Interviewer: The target is a putative addiction module antidote protein from Parachlamydiaceae: MRKLQSYKEQLVERLKDSEYASAYLKACLDESFETNDIGVFQLAIRNVVEAHGGMTEISSKIDVNRESFYKSLSEKGNAKFFTLANAIKACGLEMDFHPIGV

The starting nanobody, numbered sequentially, is: QVQLQESGGGLVQPGGSLRLSCAASGDTSSIIIMGWYRQSPGKQRELVATITSRGYTFHVYSVKGRFTISRENAKNAWYLQMNSLKPEDTGVYYCHALFRDGSSSWGQGTQVTVSS

Modelled complex:
């Protein structure tokens, strides 16, 4: 039986489900656009990275410095788009585009 | 914090329909995902469907095409339309909200029984 965990730990556990992680990233990207704050999306990717292997494994897969990667995925970070996209792909997810419906 | 209350459960025959409602009270502005979960007798609680704040939906394979998650424009209520119900859909249905800070809230559950 699972013992009590912090809200962050509970979120990370739920994000191990790839369908939930996809919904989570979509929701946080939308929030970033509505608030004009990319930090929301960057922090969301950091949480998904923690659920799908952790900072050390994922930064190694995409060949970036772990500490720089961690800082870039913070609320105040300045991650480059290619870094964000590679992190998402390394977590087993992909970005996709759909026409705005009529 | 936010309190969630389900309604609309009940007894229905196979092939029938039910509409579950989740009413949220309190400050709902930080909700980023609404979900419906269910717990069948002897099983763990499992995800059924999600809807994001912008309206993107996901339904698990076993209910895809039969269940539809939706939300009210005012964003105070969320729904699960359940069509073509089967005995295996029997269980307690819970609404769930994920907040921006990673915390969540659960409803108390509503019983759905699909039986002849």
């Amino acid at each position: 039986m699972r013992k009590l965990q912090s809200y962050k730990e509970q979120l990370v556990e739920r994000l191990k489900d790839s369908e939930y992680a996809s919904a989570y990233l979509k929701a946080c990207l939308d929030e970033s656009f509505e608030t004009n704050d990319i930090g929301v999306f960057q922090l969301a990717i950091r949480n998904v990275v923690e659920a799908h292997g952790g900072m050390t494994e994922i930064s190694s897969k995409i060949d970036v410095n772990r500490e720089s990667f961690y800082k870039s995925l913070s609320e105040k970070g300045n991650a480059k788009f290619f870094t964000l996209a590679n992190a998402i792909k390394a977590c087993g997810l992909e970005m996709d585009f759909h026409p705005i419906g009529v | 914090q936010v309190q969630l209350q389900e309604s609309g459960g009940g007894l229905v025959q196979p092939g029938g329909s039910l509409r579950l409602s989740c009413a949220a009270s309190g400050d709902t502005s930080s909700i980023i995902i609404m979900g419906w979960y269910r717990q069948s007798p002897g099983k763990q609680r499992e995800l059924v469907a999600t809807i994001t704040s912008r309206g993107y939906t996901f339904h698990v394979y076993s209910v895809k095409g039969r269940f539809t998650i939706s939300r009210e424009n005012a964003k105070n209520a969320w729904y699960l339309q359940m069509n073509s119900l089967k005995p295996e859909d029997t269980g307690v249905y819970y609404c769930h909200a994920l907040f921006r800070d990673g915390s969540s809230s659960w409803g108390q559950g509503t019983q759905v029984t699909v039986s002849s």

Designer: All structures, and all verdicts on binding, are computed rather than measured.

Interviewer: The binder's I33, in CDR1, rests on the target's Y20, A23 and Y24, and T52, in CDR2, on A23 and A27. What do I33W and T52S do to binding?

Designer: Predicted binding becomes much weaker, and no reliable pose emerges. Tryptophan may be too bulky against this helix, though either edit could be responsible.

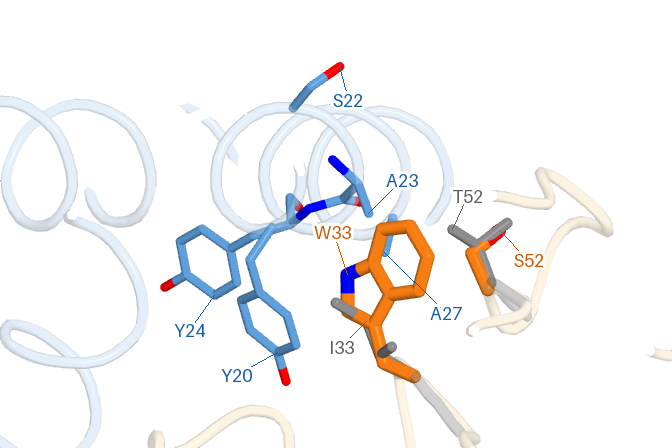
I33W and T52S, overlaid on the starting pose near Y20, A23, Y24 and A27, with old side chains gray, new ones orange and target residues blue. In every panel, a dashed line is a polar contact in that particular model; the text goes by what most predictions agree on, which may be fewer bonds.

Interviewer: T50 touches the target's Y20, while L98, in CDR3, meets L11, Y20 and Y24. Would T50L with L98W strengthen the grip?

Designer: No, the modelled grip weakens greatly, leaving the placement uncertain. Both side chains grow, so crowding around Y20 is plausible.

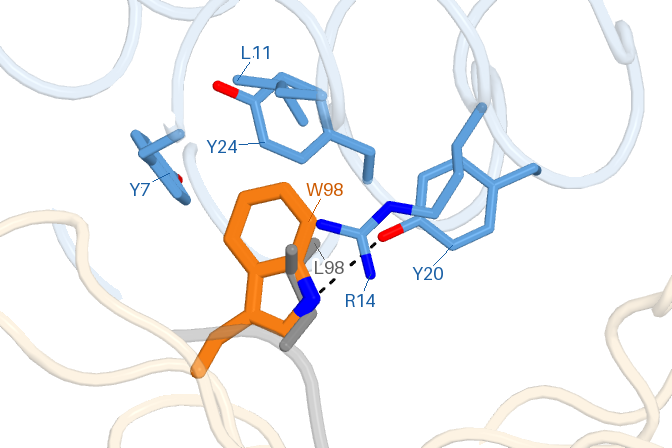
L98W beside the target's L11, Y20 and Y24.

Interviewer: I32 lies against the target's Y24 and A27. True or false: I32V with L98I would favor binding.

Designer: False; the pair is predicted to disfavor it strongly, with no dependable pose. Both residues stay hydrophobic, so size or branching may matter.

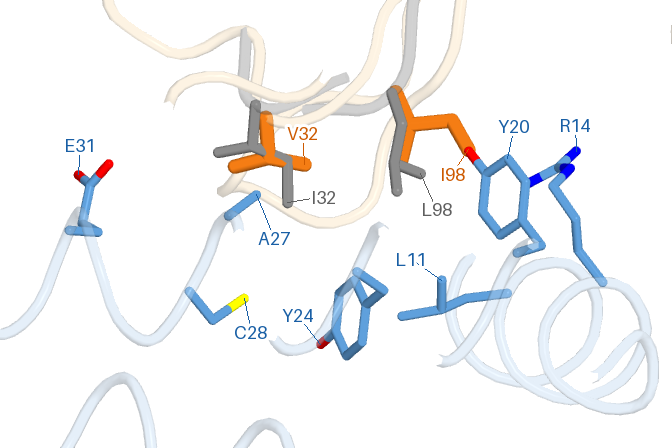
L98I and I32V, overlaid on the starting pose near L11, Y20, Y24 and A27.

Interviewer: G102 only grazes the target's Y7 and L11. How does G102P with L98R affect recognition?

Designer: Predicted recognition suffers badly, and the docking is unclear. Arginine would bring charge into a hydrophobic patch, and proline could distort CDR3.

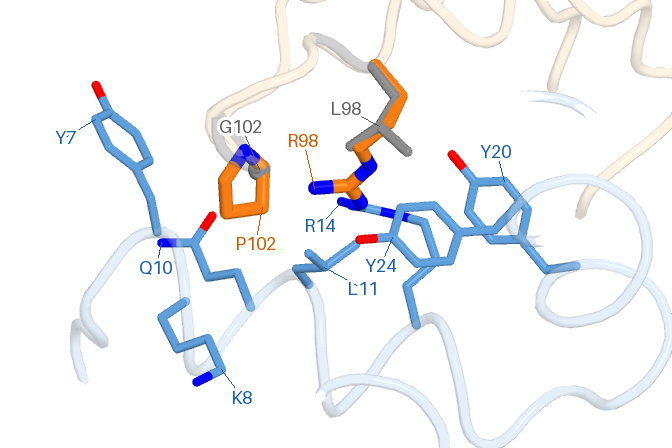
L98R and G102P, overlaid on the starting pose near Y7, L11, Y20 and Y24.

Interviewer: S103 leans on the target's Y7. What follows from S103T with T52A, beside A23 and A27?

Designer: Computed binding becomes weaker. Without a trustworthy pose, the contacts cannot explain why.

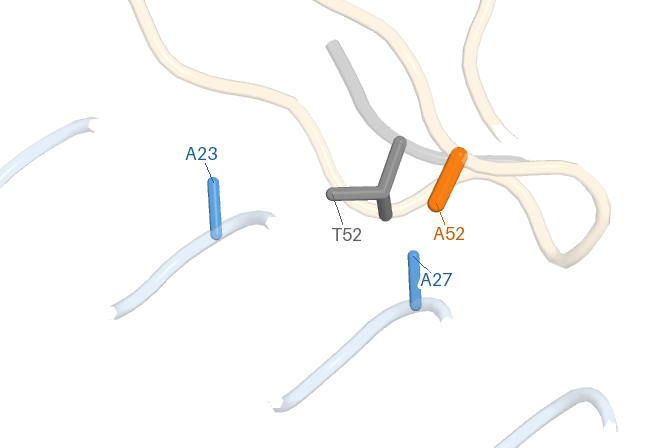
T52A beside the target's A23 and A27.

Interviewer: Y56 brushes the target's K26 and D30. Would Y56F with L98V tighten the hold?

Designer: No, it is expected to loosen considerably, with no convincing pose. Valine may fall short of leucine's partners. Every mutant replacing L98 so far fares poorly, though always alongside another edit.

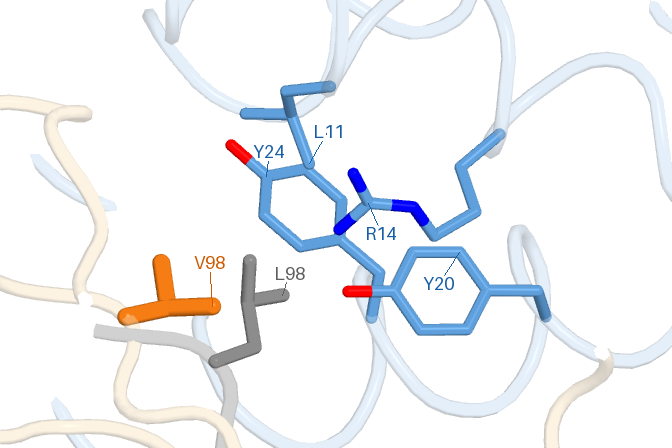
L98V beside the target's L11, Y20 and Y24.

Interviewer: R54, in CDR2, forms a salt bridge with the target's D30. True or false: R54Y with I32L, beside Y24 and A27, would favor binding.

Designer: True, by a large predicted margin, and this mutant becomes the baseline. L32 keeps the same partners. Y54 lies along the target's D30, E31 and E34, hydrogen bonding to E31. That broader contact may outweigh the lost salt bridge, although leucine could also contribute.

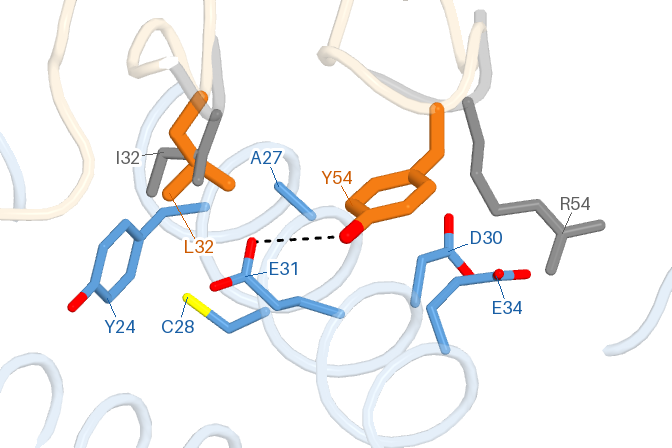
R54Y and I32L beside the target's Y24, A27, D30, E31 and E34.

Interviewer: I33 now contacts the target's Y20, Y24 and A27, and F58 rests on E19. How do I33L and F58N affect recognition?

Designer: Modelled recognition improves, and both edits are kept. L33 trades A27 for A23, N58 hydrogen bonds to E19, and the framework's V60 also reaches E19. An amide plausibly suits that carboxylate better than a nonpolar ring does. The gain comes despite the binder's L32, T50 and L98 losing some contact with the target's tyrosines.

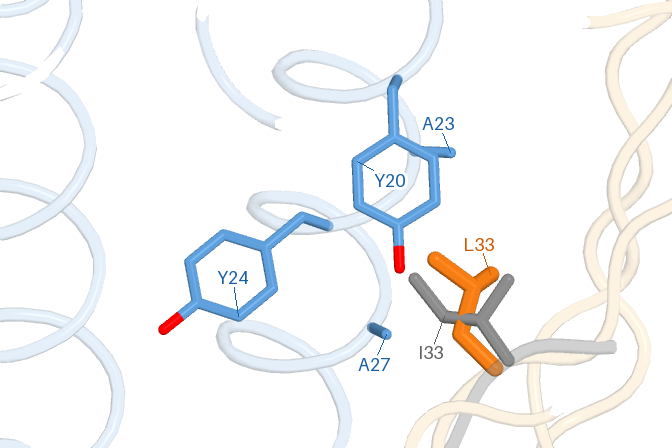
I33L beside the target's Y20, A23, Y24 and A27.

Interviewer: Y54 spans the acidic patch, and Y56 now sits against the target's K26. What consequence do Y54K and Y56L have?

Designer: Predicted binding weakens. K54 touches D30 and forms a salt bridge with E34 but loses E31, while L56 only skims K26 and D30. Either loss could matter.

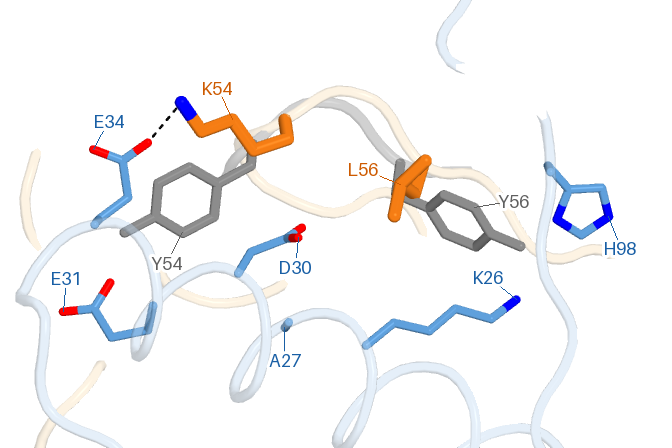
Y54K and Y56L near the target's K26, D30, E31 and E34.

Interviewer: L33 covers the target's Y20, A23 and Y24. Would L33I, together with Y54D at the acidic patch, strengthen the grip?

Designer: No, the computed grip weakens sharply. I33 retains those partners and adds A27, but D54 puts a negative charge near the target's D30. Repulsion and the loss of tyrosine's contacts are the likelier causes.

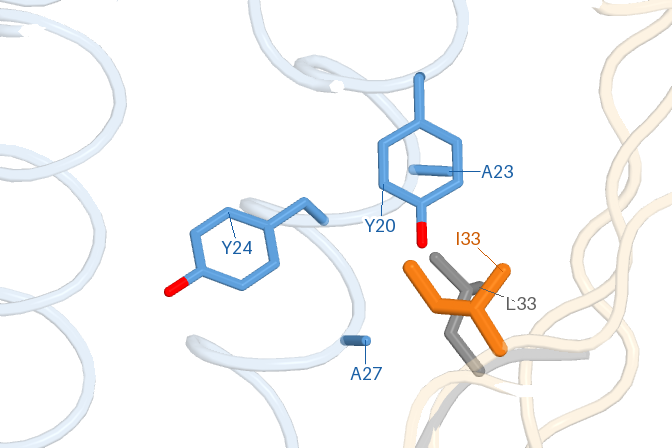
L33I beside the target's Y20, A23, Y24 and A27.

Interviewer: T52 now touches just the target's A27, and Y56 its K26. True or false: T52F with Y56D would favor binding.

Designer: False; predicted binding falls steeply, and no pose is credible. Phenylalanine may not fit so close to the helix, and aspartate could be repelled by the target's D30.

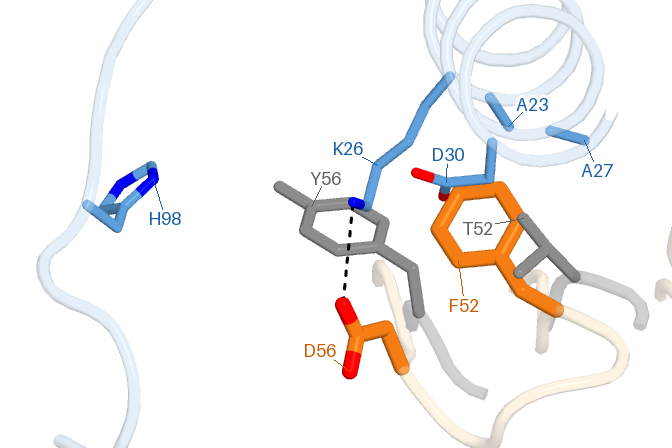
T52F and Y56D near the target's A23, K26, A27 and D30.

Interviewer: L32 rests on the target's A27. What happens to recognition with L32I plus Y54K at the acidic patch?

Designer: It looks essentially the same in the prediction, so the baseline stays. I32 keeps A27, and K54 touches D30 and again pairs with E34, perhaps offsetting the lost hydrogen bond. This hints that Y56L was the costlier edit in the earlier lysine mutant.

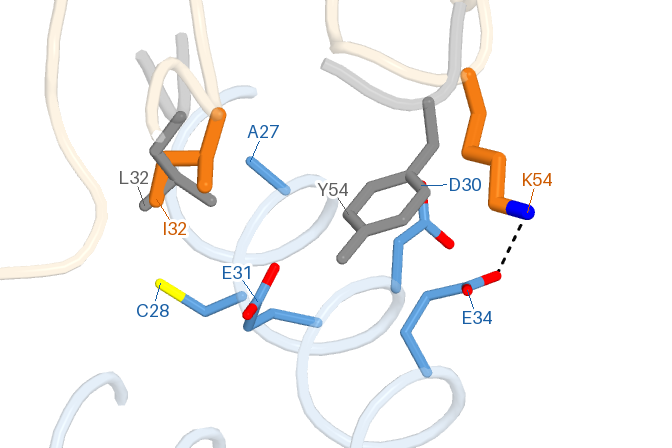
Y54K and L32I near the target's A27, D30, E31 and E34.

Interviewer: S104, in CDR3, hardly reaches the target's Q10 and R14. What does S104Q do alongside T52S, next to A27?

Designer: Predicted binding becomes stronger, and both edits join the baseline. The longer glutamine hydrogen bonds to R14 and the backbone of Q10, a plausible source of the gain. S52 keeps A27, and the binder's L32 and T50 regain Y24 and Y20, respectively. Since T52S is tolerated here, I33W looks the likelier problem in the first mutant.

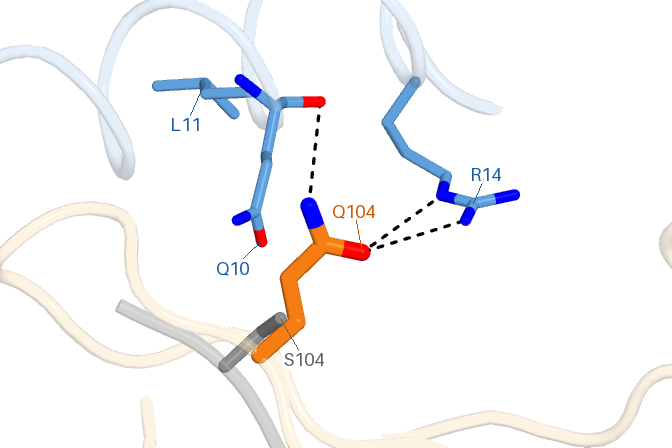
S104Q beside the target's Q10, L11 and R14.

Interviewer: L32 touches the target's Y24 and A27, and R100 forms a salt bridge with E31. Would L32S with R100N improve the grip?

Designer: No, the expected grip is far weaker. Neither new residue holds a lasting contact, and L33 slips off A23 and Y24. Removing hydrophobic packing and a charge pair together probably unsettles this region.

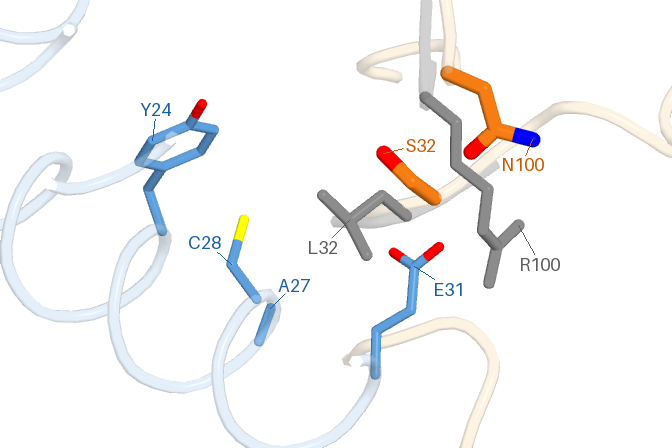
L32S and R100N near the target's Y24, A27 and E31.

Interviewer: L98 sits among the target's L11, Y20 and Y24, and Q104 bonds to Q10 and R14. True or false: L98I with Q104F would favor binding.

Designer: False; modelled binding drops heavily. I98 loses Y20, while F104 lies against Y7, Q10 and R14 without glutamine's hydrogen bonds. The added ring contact apparently cannot compensate.

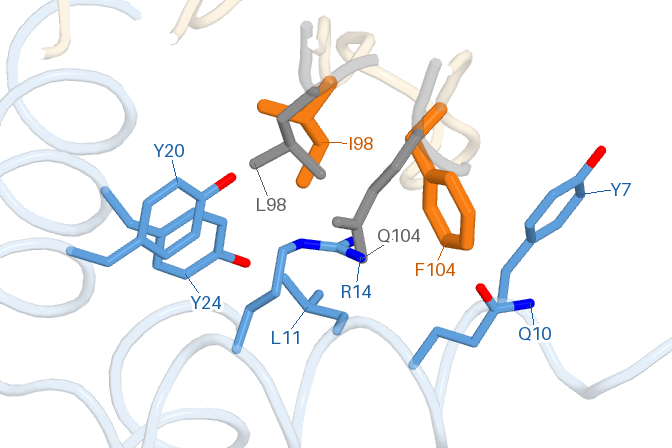
L98I and Q104F near the target's Y7, Q10, R14, Y20 and Y24.

Interviewer: Y54 hydrogen bonds to the target's E31, and G102 scarcely meets Y7 and L11. How do Y54L and G102R affect recognition?

Designer: Predicted recognition suffers greatly. L54 touches D30 and E34 but loses E31, and R102 presses on L11. The binder's L32 and L33 both leave Y24, and S52 leaves A27. Leucine offers the acids no polar partner, and replacing glycine may shift the loop.

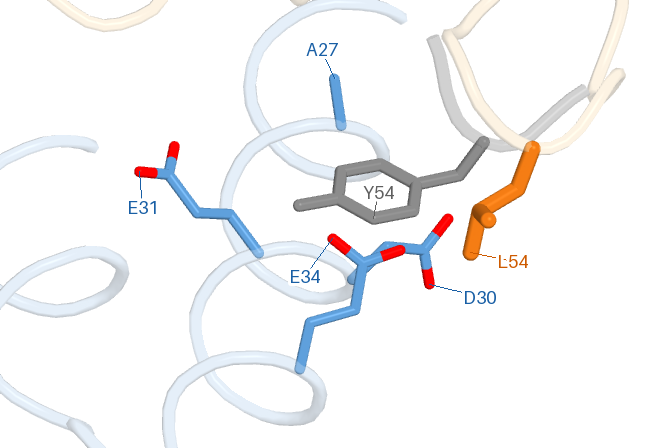
Y54L beside the target's D30, E31 and E34.

Interviewer: Which design comes out best overall?

Designer: The one carrying I32L, I33L, T52S, R54Y, F58N and S104Q, with a confidently modelled interface and far better predicted binding than the start: QVQLQESGGGLVQPGGSLRLSCAASGDTSSILLMGWYRQSPGKQRELVATISSYGYTNHVYSVKGRFTISRENAKNAWYLQMNSLKPEDTGVYYCHALFRDGSQSWGQGTQVTVSS

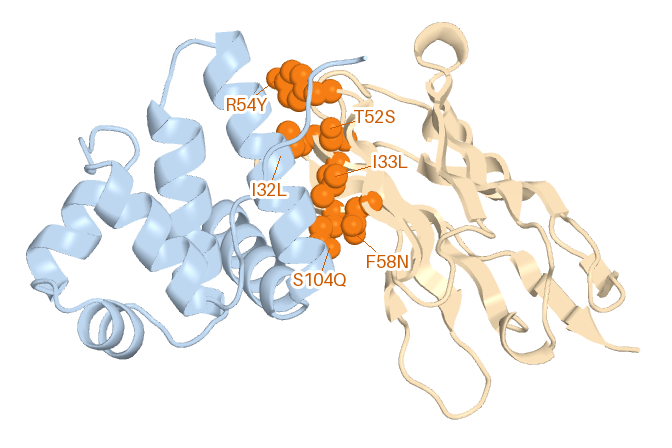
The final complex, with the target pale blue, the binder pale orange and side chains differing from the start as orange spheres.

Interviewer: What does this target want from a binder?

Designer: The predictions favor medium-sized hydrophobic side chains over the target's L11, Y20, A23, Y24 and A27. Leucines at binder positions 32, 33 and 98 supply them, with a small serine or threonine at 52. Isoleucine seems acceptable at 32, whereas no mutant replacing L98 holds up.

Around that core, they favor polar partners: tyrosine, or possibly lysine, at 54 for the target's D30, E31 and E34; arginine at 100 for E31; asparagine at 58 for E19; and glutamine at 104 for Q10 and R14. Tyrosine at 56, against K26, also seems worth keeping.

They argue against large rings at 33, 52 or 98, acids near the target's D30, leucine at 54, and replacing G102. Because the edits come in pairs, each single-position preference remains an inference.